Target, the molybdopterin synthase sulfur carrier subunit from Aliicoccus persicus: MKVLLFAGLKQKVGREFIDIPVEQSLEVSALRENIEEIAPTLNGEVYMVAVNENFVRADYRVQKEDTVALIPPVSGG

Starting binder, a nanobody: QVQLQESGGGLVQAGGSLRLSCAASGSVSSHNVRTWYRQAPGKQREWVATMFGPALIDYASSVEGRFTLSRDNAKNTVYLQMNSLKPEDTAVYYCNLYQKGVDYWGQGTQVTVSS

Backbone model:
Amino acid sequence: MKVLLFAGLKQKVGREFIDIPVEQSLEVSALRENIEEIAPTLNGEVYMVAVNENFVRADYRVQKEDTVALIPPVSGG
Amino acid sequence: QVQLQESGGGLVQAGGSLRLSCAASGSVSSHNVRTWYRQAPGKQREWVATMFGPALIDYASSVEGRFTLSRDNAKNTVYLQMNSLKPEDTAVYYCNLYQKGVDYWGQGTQVTVSS
Repeated sequence: MKVLLFAGLKQKVGREFIDIPVEQSLEVSALRENIEEIAPTLNGEVYMVAVNENFVRADYRVQKEDTVALIPPVSGG
Repeated sequence: QVQLQESGGGLVQAGGSLRLSCAASGSVSSHNVRTWYRQAPGKQREWVATMFGPALIDYASSVEGRFTLSRDNAKNTVYLQMNSLKPEDTAVYYCNLYQKGVDYWGQGTQVTVSS
């Protein structure tokens, strides 16, 4: 699964996206843990998760074919 | 299953404007991500702008305030309005469409900005 990085998150990781292996689905909370394990520079960063153009909560279940982006908050960067 | 066609490139004087188009045909999903990249001769490909959704658009700092990404859903087409063009904007511009785990690429369109 390609996870897109918005704004300053790209510079923090040094990439436009991160590849996360997903067999079928996982919760956003688990996805966050996997992302931060692969990209430890994101530890402690505040960001929202968007799936298929919508912001989602930690218990949302992401499918492997979904589009996913990490987006820092507007006022807090 | 998806094909992309870029258009709108050309030669323009510094300070001028161009609008690039990327038309998508085939089995386009309602949840697709549209991205522009550019590559100048002898340089690495550079990310320019991404539309994750109609209100979720991100720009490279080098183009922010000058370039505007927009979409016409009826035509499955994205536009890159490039204003206040500089010689350093000279490159081949590529559009990308990402959906369902697959990247689709256009063939590229040349933009040349003369001083």

The site spans the target's strand residues Lys2, Leu4 and Ile71, loop residues including Phe6, Glu53 and Thr67, and the helix residue Lys10. Numbering runs sequentially along each chain, without an antibody scheme. All structures and binding effects here come from prediction, not laboratory measurement. Each step mutates the incumbent, the leading binder at that point, and is judged against it.

In which direction does Asp58→Gly/Asp103→Asn shift predicted affinity? Sharply downward. In the starting binder, Asp58 in CDR2 forms a salt bridge with target Lys10, hydrogen-bonds to the target's Ala7 backbone and rests against its Phe6. Asp103 in CDR3 pairs with target Lys2. With both charges gone, no reliable complex emerges, and the two losses cannot be separated.

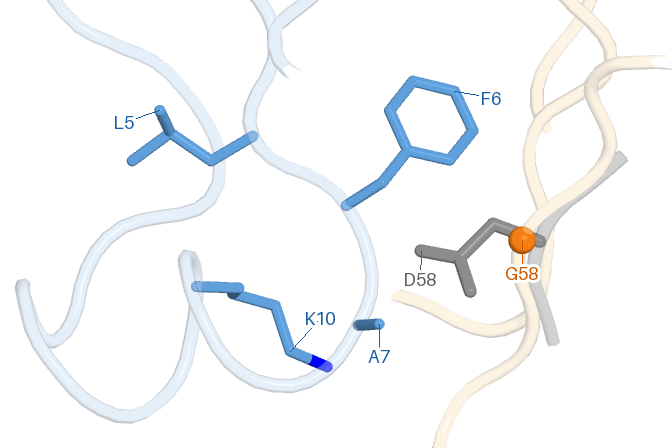
Asp58→Gly near target Phe6, Ala7 and Lys10, with the old side chain gray, the new orange and target residues blue. Each close-up shows one of several predicted models, with close polar atoms joined by dashes; the text follows the consensus of the predictions, so the two can differ.

Is it true that Phe52→Leu would leave binding unaffected? No, predicted binding drops. This CDR2 ring reaches target Leu4, Phe6, Ala50, Glu53 and Thr67 through Ala69, whereas leucine keeps only Thr67. A new backbone hydrogen bond from binder His31 to that threonine apparently cannot repay the lost packing.

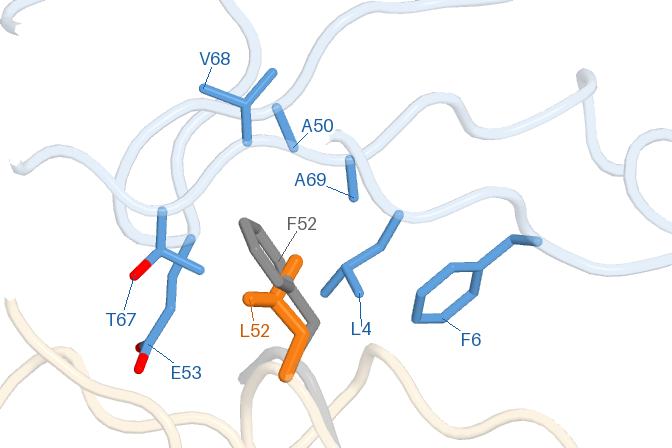
Phe52→Leu among target Leu4, Phe6, Ala50 and Thr67.

Say we engineer Phe52→Leu/Pro54→Tyr/Leu56→Phe into CDR2: gain, loss or no real change? A predicted gain, giving a new incumbent. Phe56 meets the same target residues as the leucine did (Phe6, Glu53, Phe55 and Ile71), and a ring may suit this largely aromatic patch better. Tyr54 only grazes target Glu53. Binder His31 gains hydrogen bonds to target Glu53 and Thr67, and binder Tyr37 gains one to target Glu16. Since Leu52 alone was unfavorable, the benefit presumably needs one or both companions.

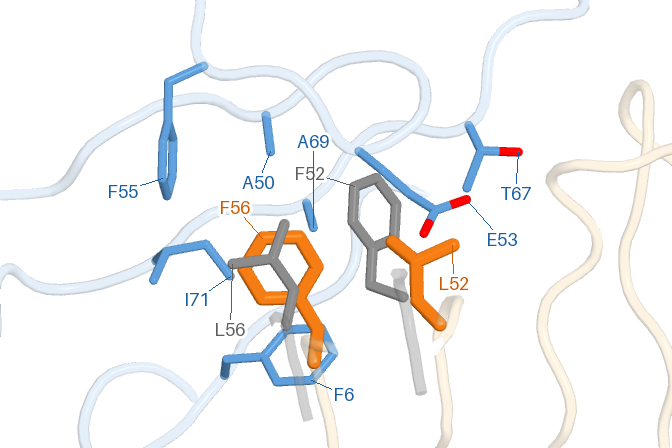
Phe52→Leu and Leu56→Phe beside target Phe6, Phe55, Thr67 and Ile71.

Is Gly53→His/Asp58→Ser/Tyr98→Phe likely to gain or lose affinity? It is predicted to lose heavily, with no trustworthy binding mode. Serine lacks the charge for target Lys10, phenylalanine lacks the hydroxyl that CDR3's Tyr98 can offer the target's Lys2 backbone, and histidine adds bulk to CDR2. Any of these could be responsible.

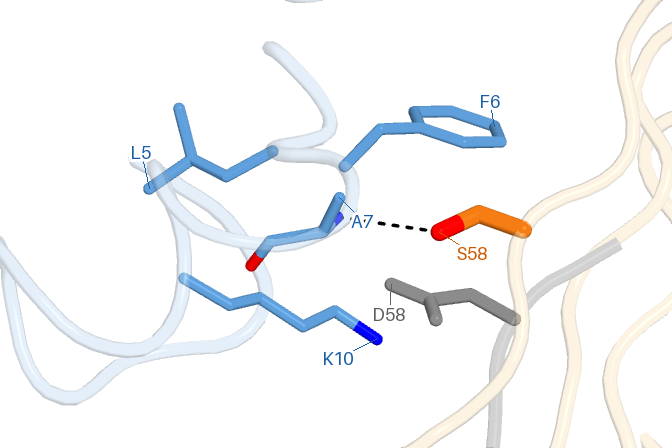
Asp58→Ser near target Phe6, Ala7 and Lys10.

Which way does Phe56→Ala move computed affinity? Steeply downward. Alanine keeps target Phe6 but cannot reach Glu53, Phe55 or Ile71, and the hydrogen bonds from binder His31 and Tyr37 to the two target glutamates vanish. This lone mutation suggests that the patch needs a large hydrophobic side chain.

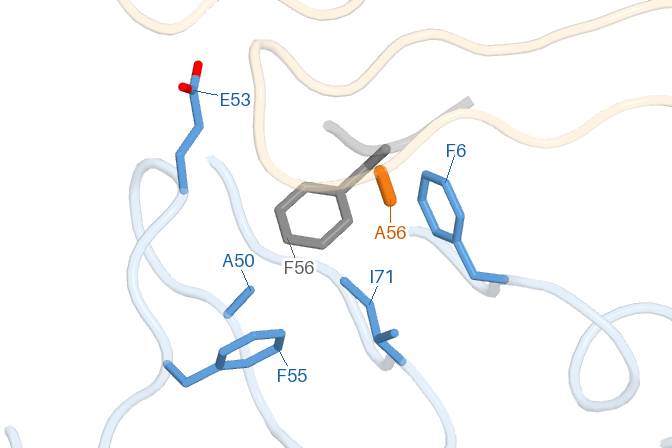
Phe56→Ala facing target Phe6, Phe55 and Ile71.

Would Phe56→Trp/Asp58→Asn/Tyr98→Leu leave binding unaffected? No, modelled binding falls a long way. Trp56 adds target Ala50 to its contacts, and Asn58 hydrogen-bonds to the target backbone at Leu5 and Ala7. However, the salt bridge to target Lys10 is gone, as is Tyr98's bond to the target's Lys2 backbone. Those losses plausibly outweigh the additions.

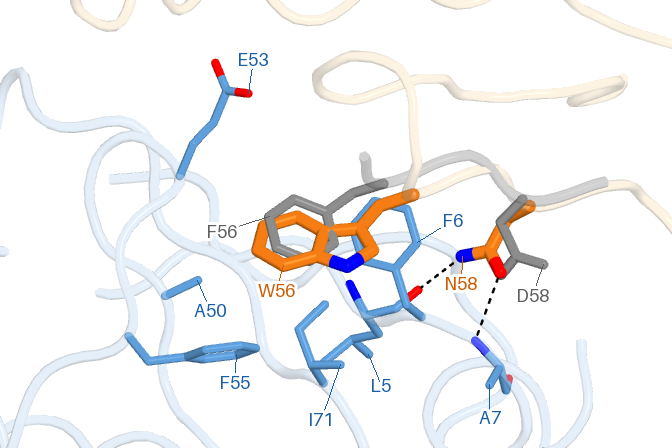
Phe56→Trp and Asp58→Asn near target Leu5, Phe6, Ala7 and Phe55.

Suppose we introduce Leu52→Phe/Tyr98→Ile: gain, loss or neither? A large predicted loss. The restored ring recovers most of its original contacts, but Ile98 only brushes target Lys2 and Thr67 and makes no hydrogen bond. Binder Tyr37 also leaves target Glu16. Broader packing at position 52 does not appear to compensate.

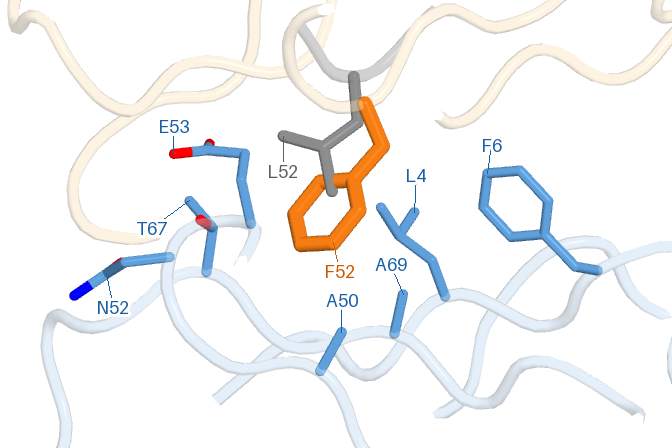
Leu52→Phe among target Phe6, Ala50, Thr67 and Ala69.

Should Ile57→Leu/Asp58→Trp/Lys100→Val gain or lose affinity? The prediction is a severe loss, without a dependable docked structure. Ile57 hardly meets the target, while Lys100 in CDR3 lies against target Glu65. A bulky, neutral tryptophan in place of Asp58 is the likeliest cause, though it is not isolated.

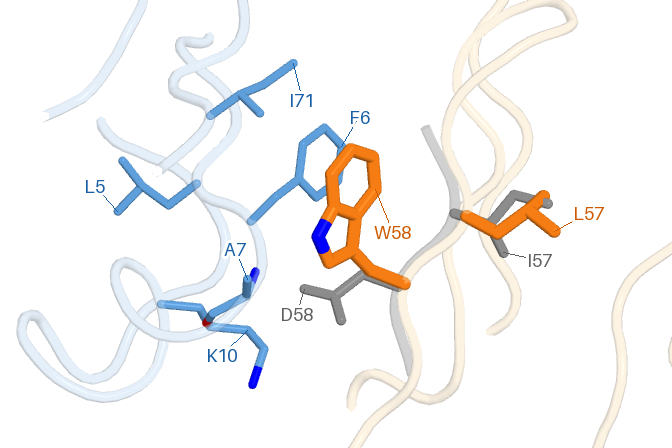
Asp58→Trp and Ile57→Leu near target Phe6, Lys10 and Ile71.

In which direction does Ile57→Arg shift predicted affinity? Upward, and the mutation is kept. Both side chains merely skim target Phe6, so direct contact does not explain the gain. Nearby, binder Leu52 reaches target Leu4, and the backbones of binder Tyr54 and Ala55 hydrogen-bond to target Glu53. CDR2 may simply be seated better.

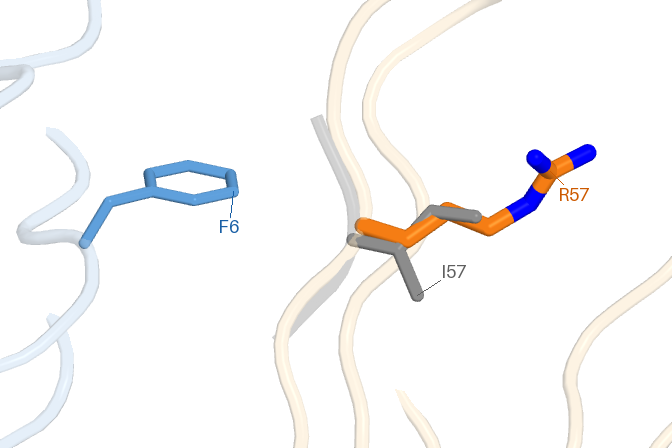
Ile57→Arg beside target Phe6.

Is it true that Tyr54→Glu/Ala55→Leu/Asp103→Tyr would leave binding unaffected? No, predicted binding drops sharply. The backbone bonds to target Glu53 survive, but Glu54 brings a like charge near it. Tyr103 touches target Lys2 without the aspartate's salt bridge. Both electrostatic changes may contribute.

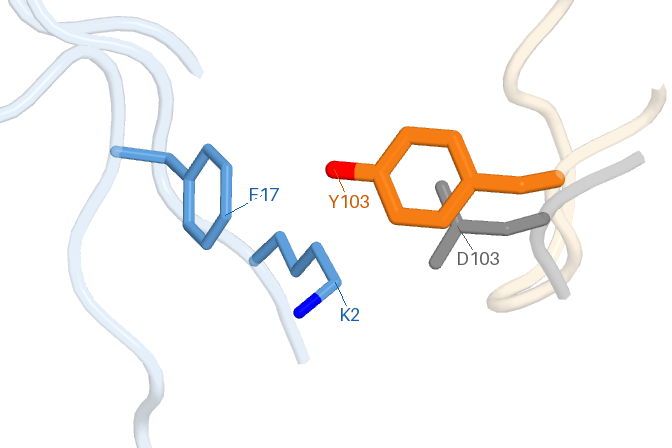
Asp103→Tyr near target Lys2 and Phe17.

Say we engineer Tyr54→Ser/Ala55→Ser: gain, loss or no real change? A computed gain, and this becomes the incumbent. Each serine keeps its backbone hydrogen bond to target Glu53 and adds another through its side chain. Short hydroxyl donors seem well suited to surrounding this carboxylate.

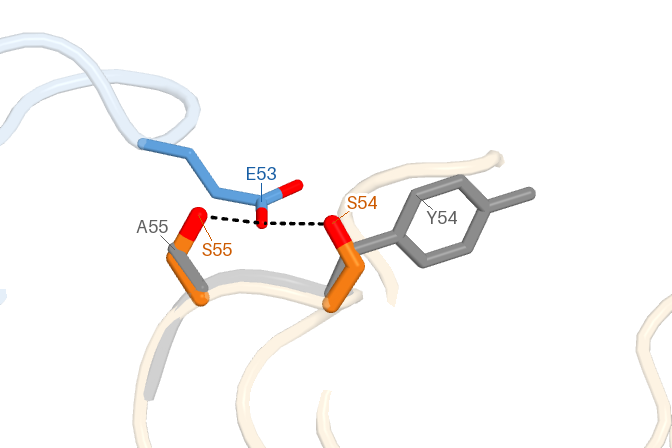
Tyr54→Ser and Ala55→Ser around target Glu53.

Is Ser54→Leu/Arg57→Gln likely to gain or lose affinity? Neither; predicted affinity roughly holds, and the incumbent stays. Leu54 gives up the side-chain bond to target Glu53 but retains the backbone one, and Gln57 remains marginal to target Phe6. Neither the hydroxyl at 54 nor the charge at 57 looks essential.

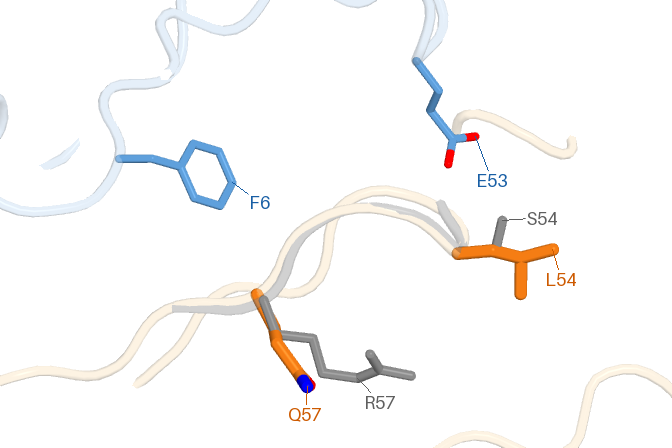
Ser54→Leu and Arg57→Gln near target Glu53 and Phe6.

Which way does Leu52→Val/Tyr98→Gln/Lys100→Arg move modelled affinity? Far downward. The shorter valine keeps target Phe6 but loses Leu4, Glu53 and Thr67. Gln98 touches target Lys2 without bonding to its backbone, and Arg100 scarcely reaches target Glu65. With all three contacts weakened, no single mutation can be blamed.

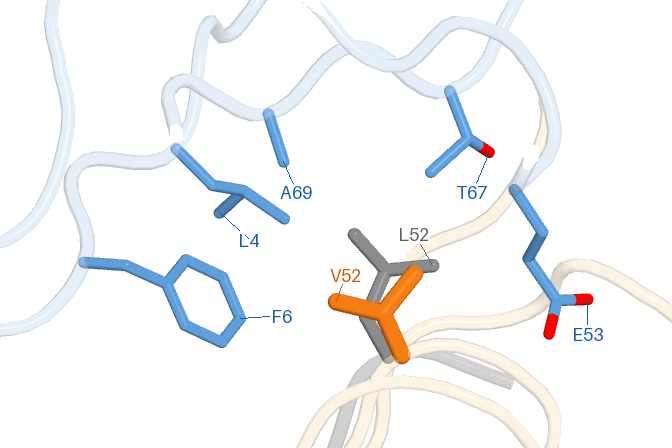
Leu52→Val among target Leu4, Phe6, Glu53 and Thr67.

Would Leu52→Phe/Tyr98→Arg leave binding unaffected? No, predicted binding collapses, and the binder cannot be placed with confidence. Phenylalanine fitted at 52 in the starting design, so suspicion falls on Arg98, which replaces the tyrosine with a positive charge near target Lys2.

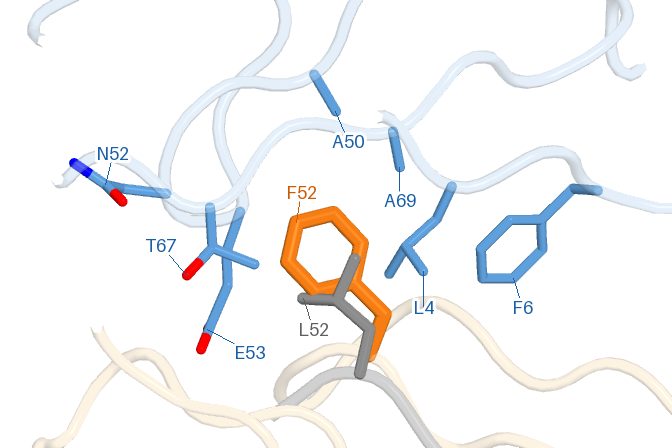
Leu52→Phe among target Leu4, Phe6, Ala50 and Thr67.

Suppose we introduce Ser54→Thr/Ser55→Glu/Phe56→Trp: gain, loss or neither? A predicted loss. Trp56 covers the same target residues as the phenylalanine, but positions 54 and 55 lose their hydrogen bonds to target Glu53. Glu55 makes no lasting contact, perhaps because the two carboxylates repel.

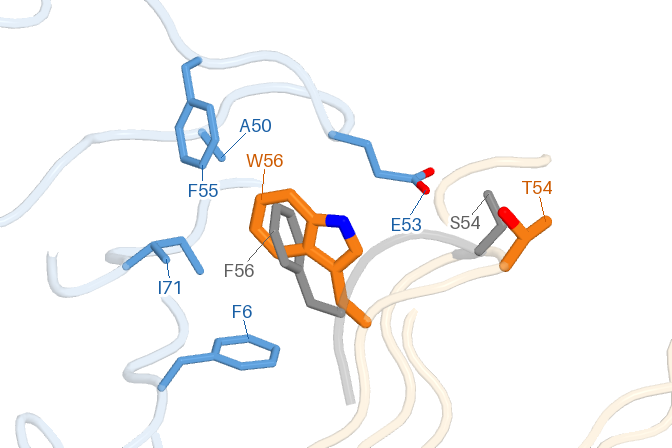
Phe56→Trp and Ser54→Thr near target Phe6, Glu53, Phe55 and Ile71.

Should Asp58→Val gain or lose affinity? It is expected to lose a great deal. Valine still touches target Phe6 but can form neither the Ala7 hydrogen bond nor the Lys10 salt bridge, and binder Leu52 and Phe56 shed contacts too. Made alone, this mutation shows that hydrophobic contact is a poor substitute for the aspartate in the model.

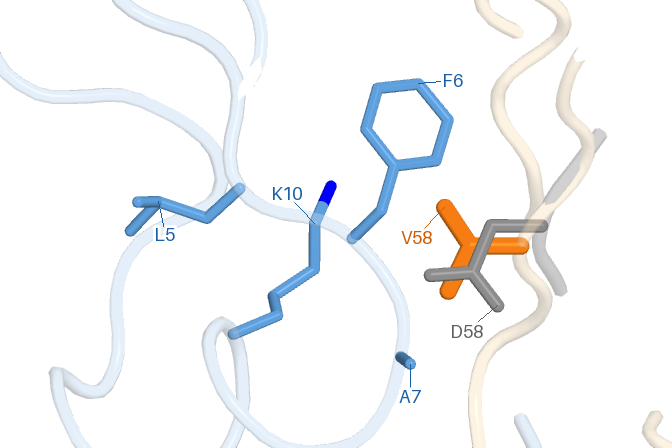
Asp58→Val near target Phe6, Ala7 and Lys10.

In which direction does Leu52→Val/Asp58→Glu shift predicted affinity? Downward, though less drastically than in the other steps that replace Asp58. Glutamate preserves the interactions with target Phe6, Ala7 and Lys10, while Val52 again reaches only Phe6. Lost packing is the likelier cause, but the longer acid may also cost something.

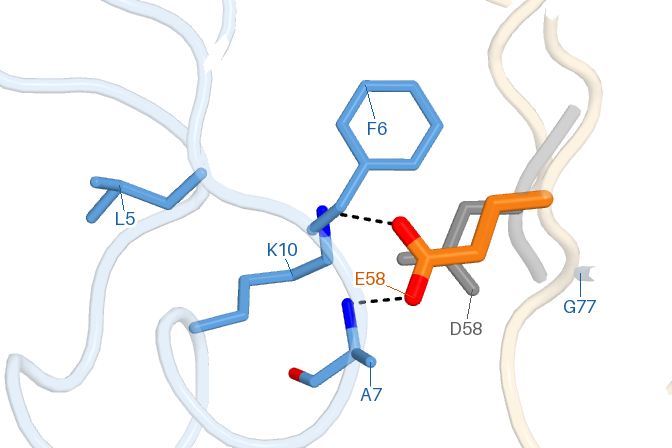
Asp58→Glu near target Phe6, Ala7 and Lys10.

The best design overall carries Phe52→Leu/Pro54→Ser/Ala55→Ser/Leu56→Phe/Ile57→Arg, all in CDR2. It is predicted to bind far better than the start, through a confidently modelled interface.

Final binder: QVQLQESGGGLVQAGGSLRLSCAASGSVSSHNVRTWYRQAPGKQREWVATMLGSSFRDYASSVEGRFTLSRDNAKNTVYLQMNSLKPEDTAVYYCNLYQKGVDYWGQGTQVTVSS

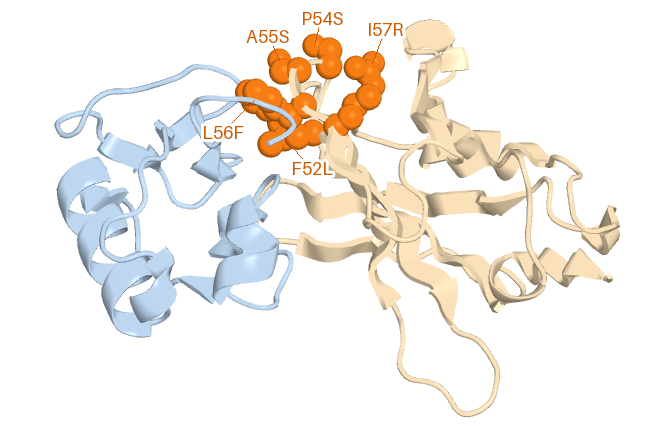
The final complex, with the target pale blue, the binder pale orange and side chains that differ from the start as orange spheres.

The predictions favor a hydrophobic center held by polar anchors. Binder position 56 wants a large hydrophobic side chain, preferably phenylalanine, against target Phe6, Phe55 and Ile71. Position 52 needs enough reach for target Leu4 and Thr67, which leucine supplies in the remodelled loop. Position 58 wants an acid, preferably aspartate, for target Lys10 and the Ala7 backbone. Serines at 54 and 55 suit target Glu53, and arginine is favored at 57, although 54 and 57 allow some variation.

Binder Tyr98 and Asp103 are best retained for target Lys2: every variant replacing either is predicted to be far weaker, though neither is changed alone. The predictions argue against neutral residues at 58, small ones at 52 or 56, and acids beside target Glu53.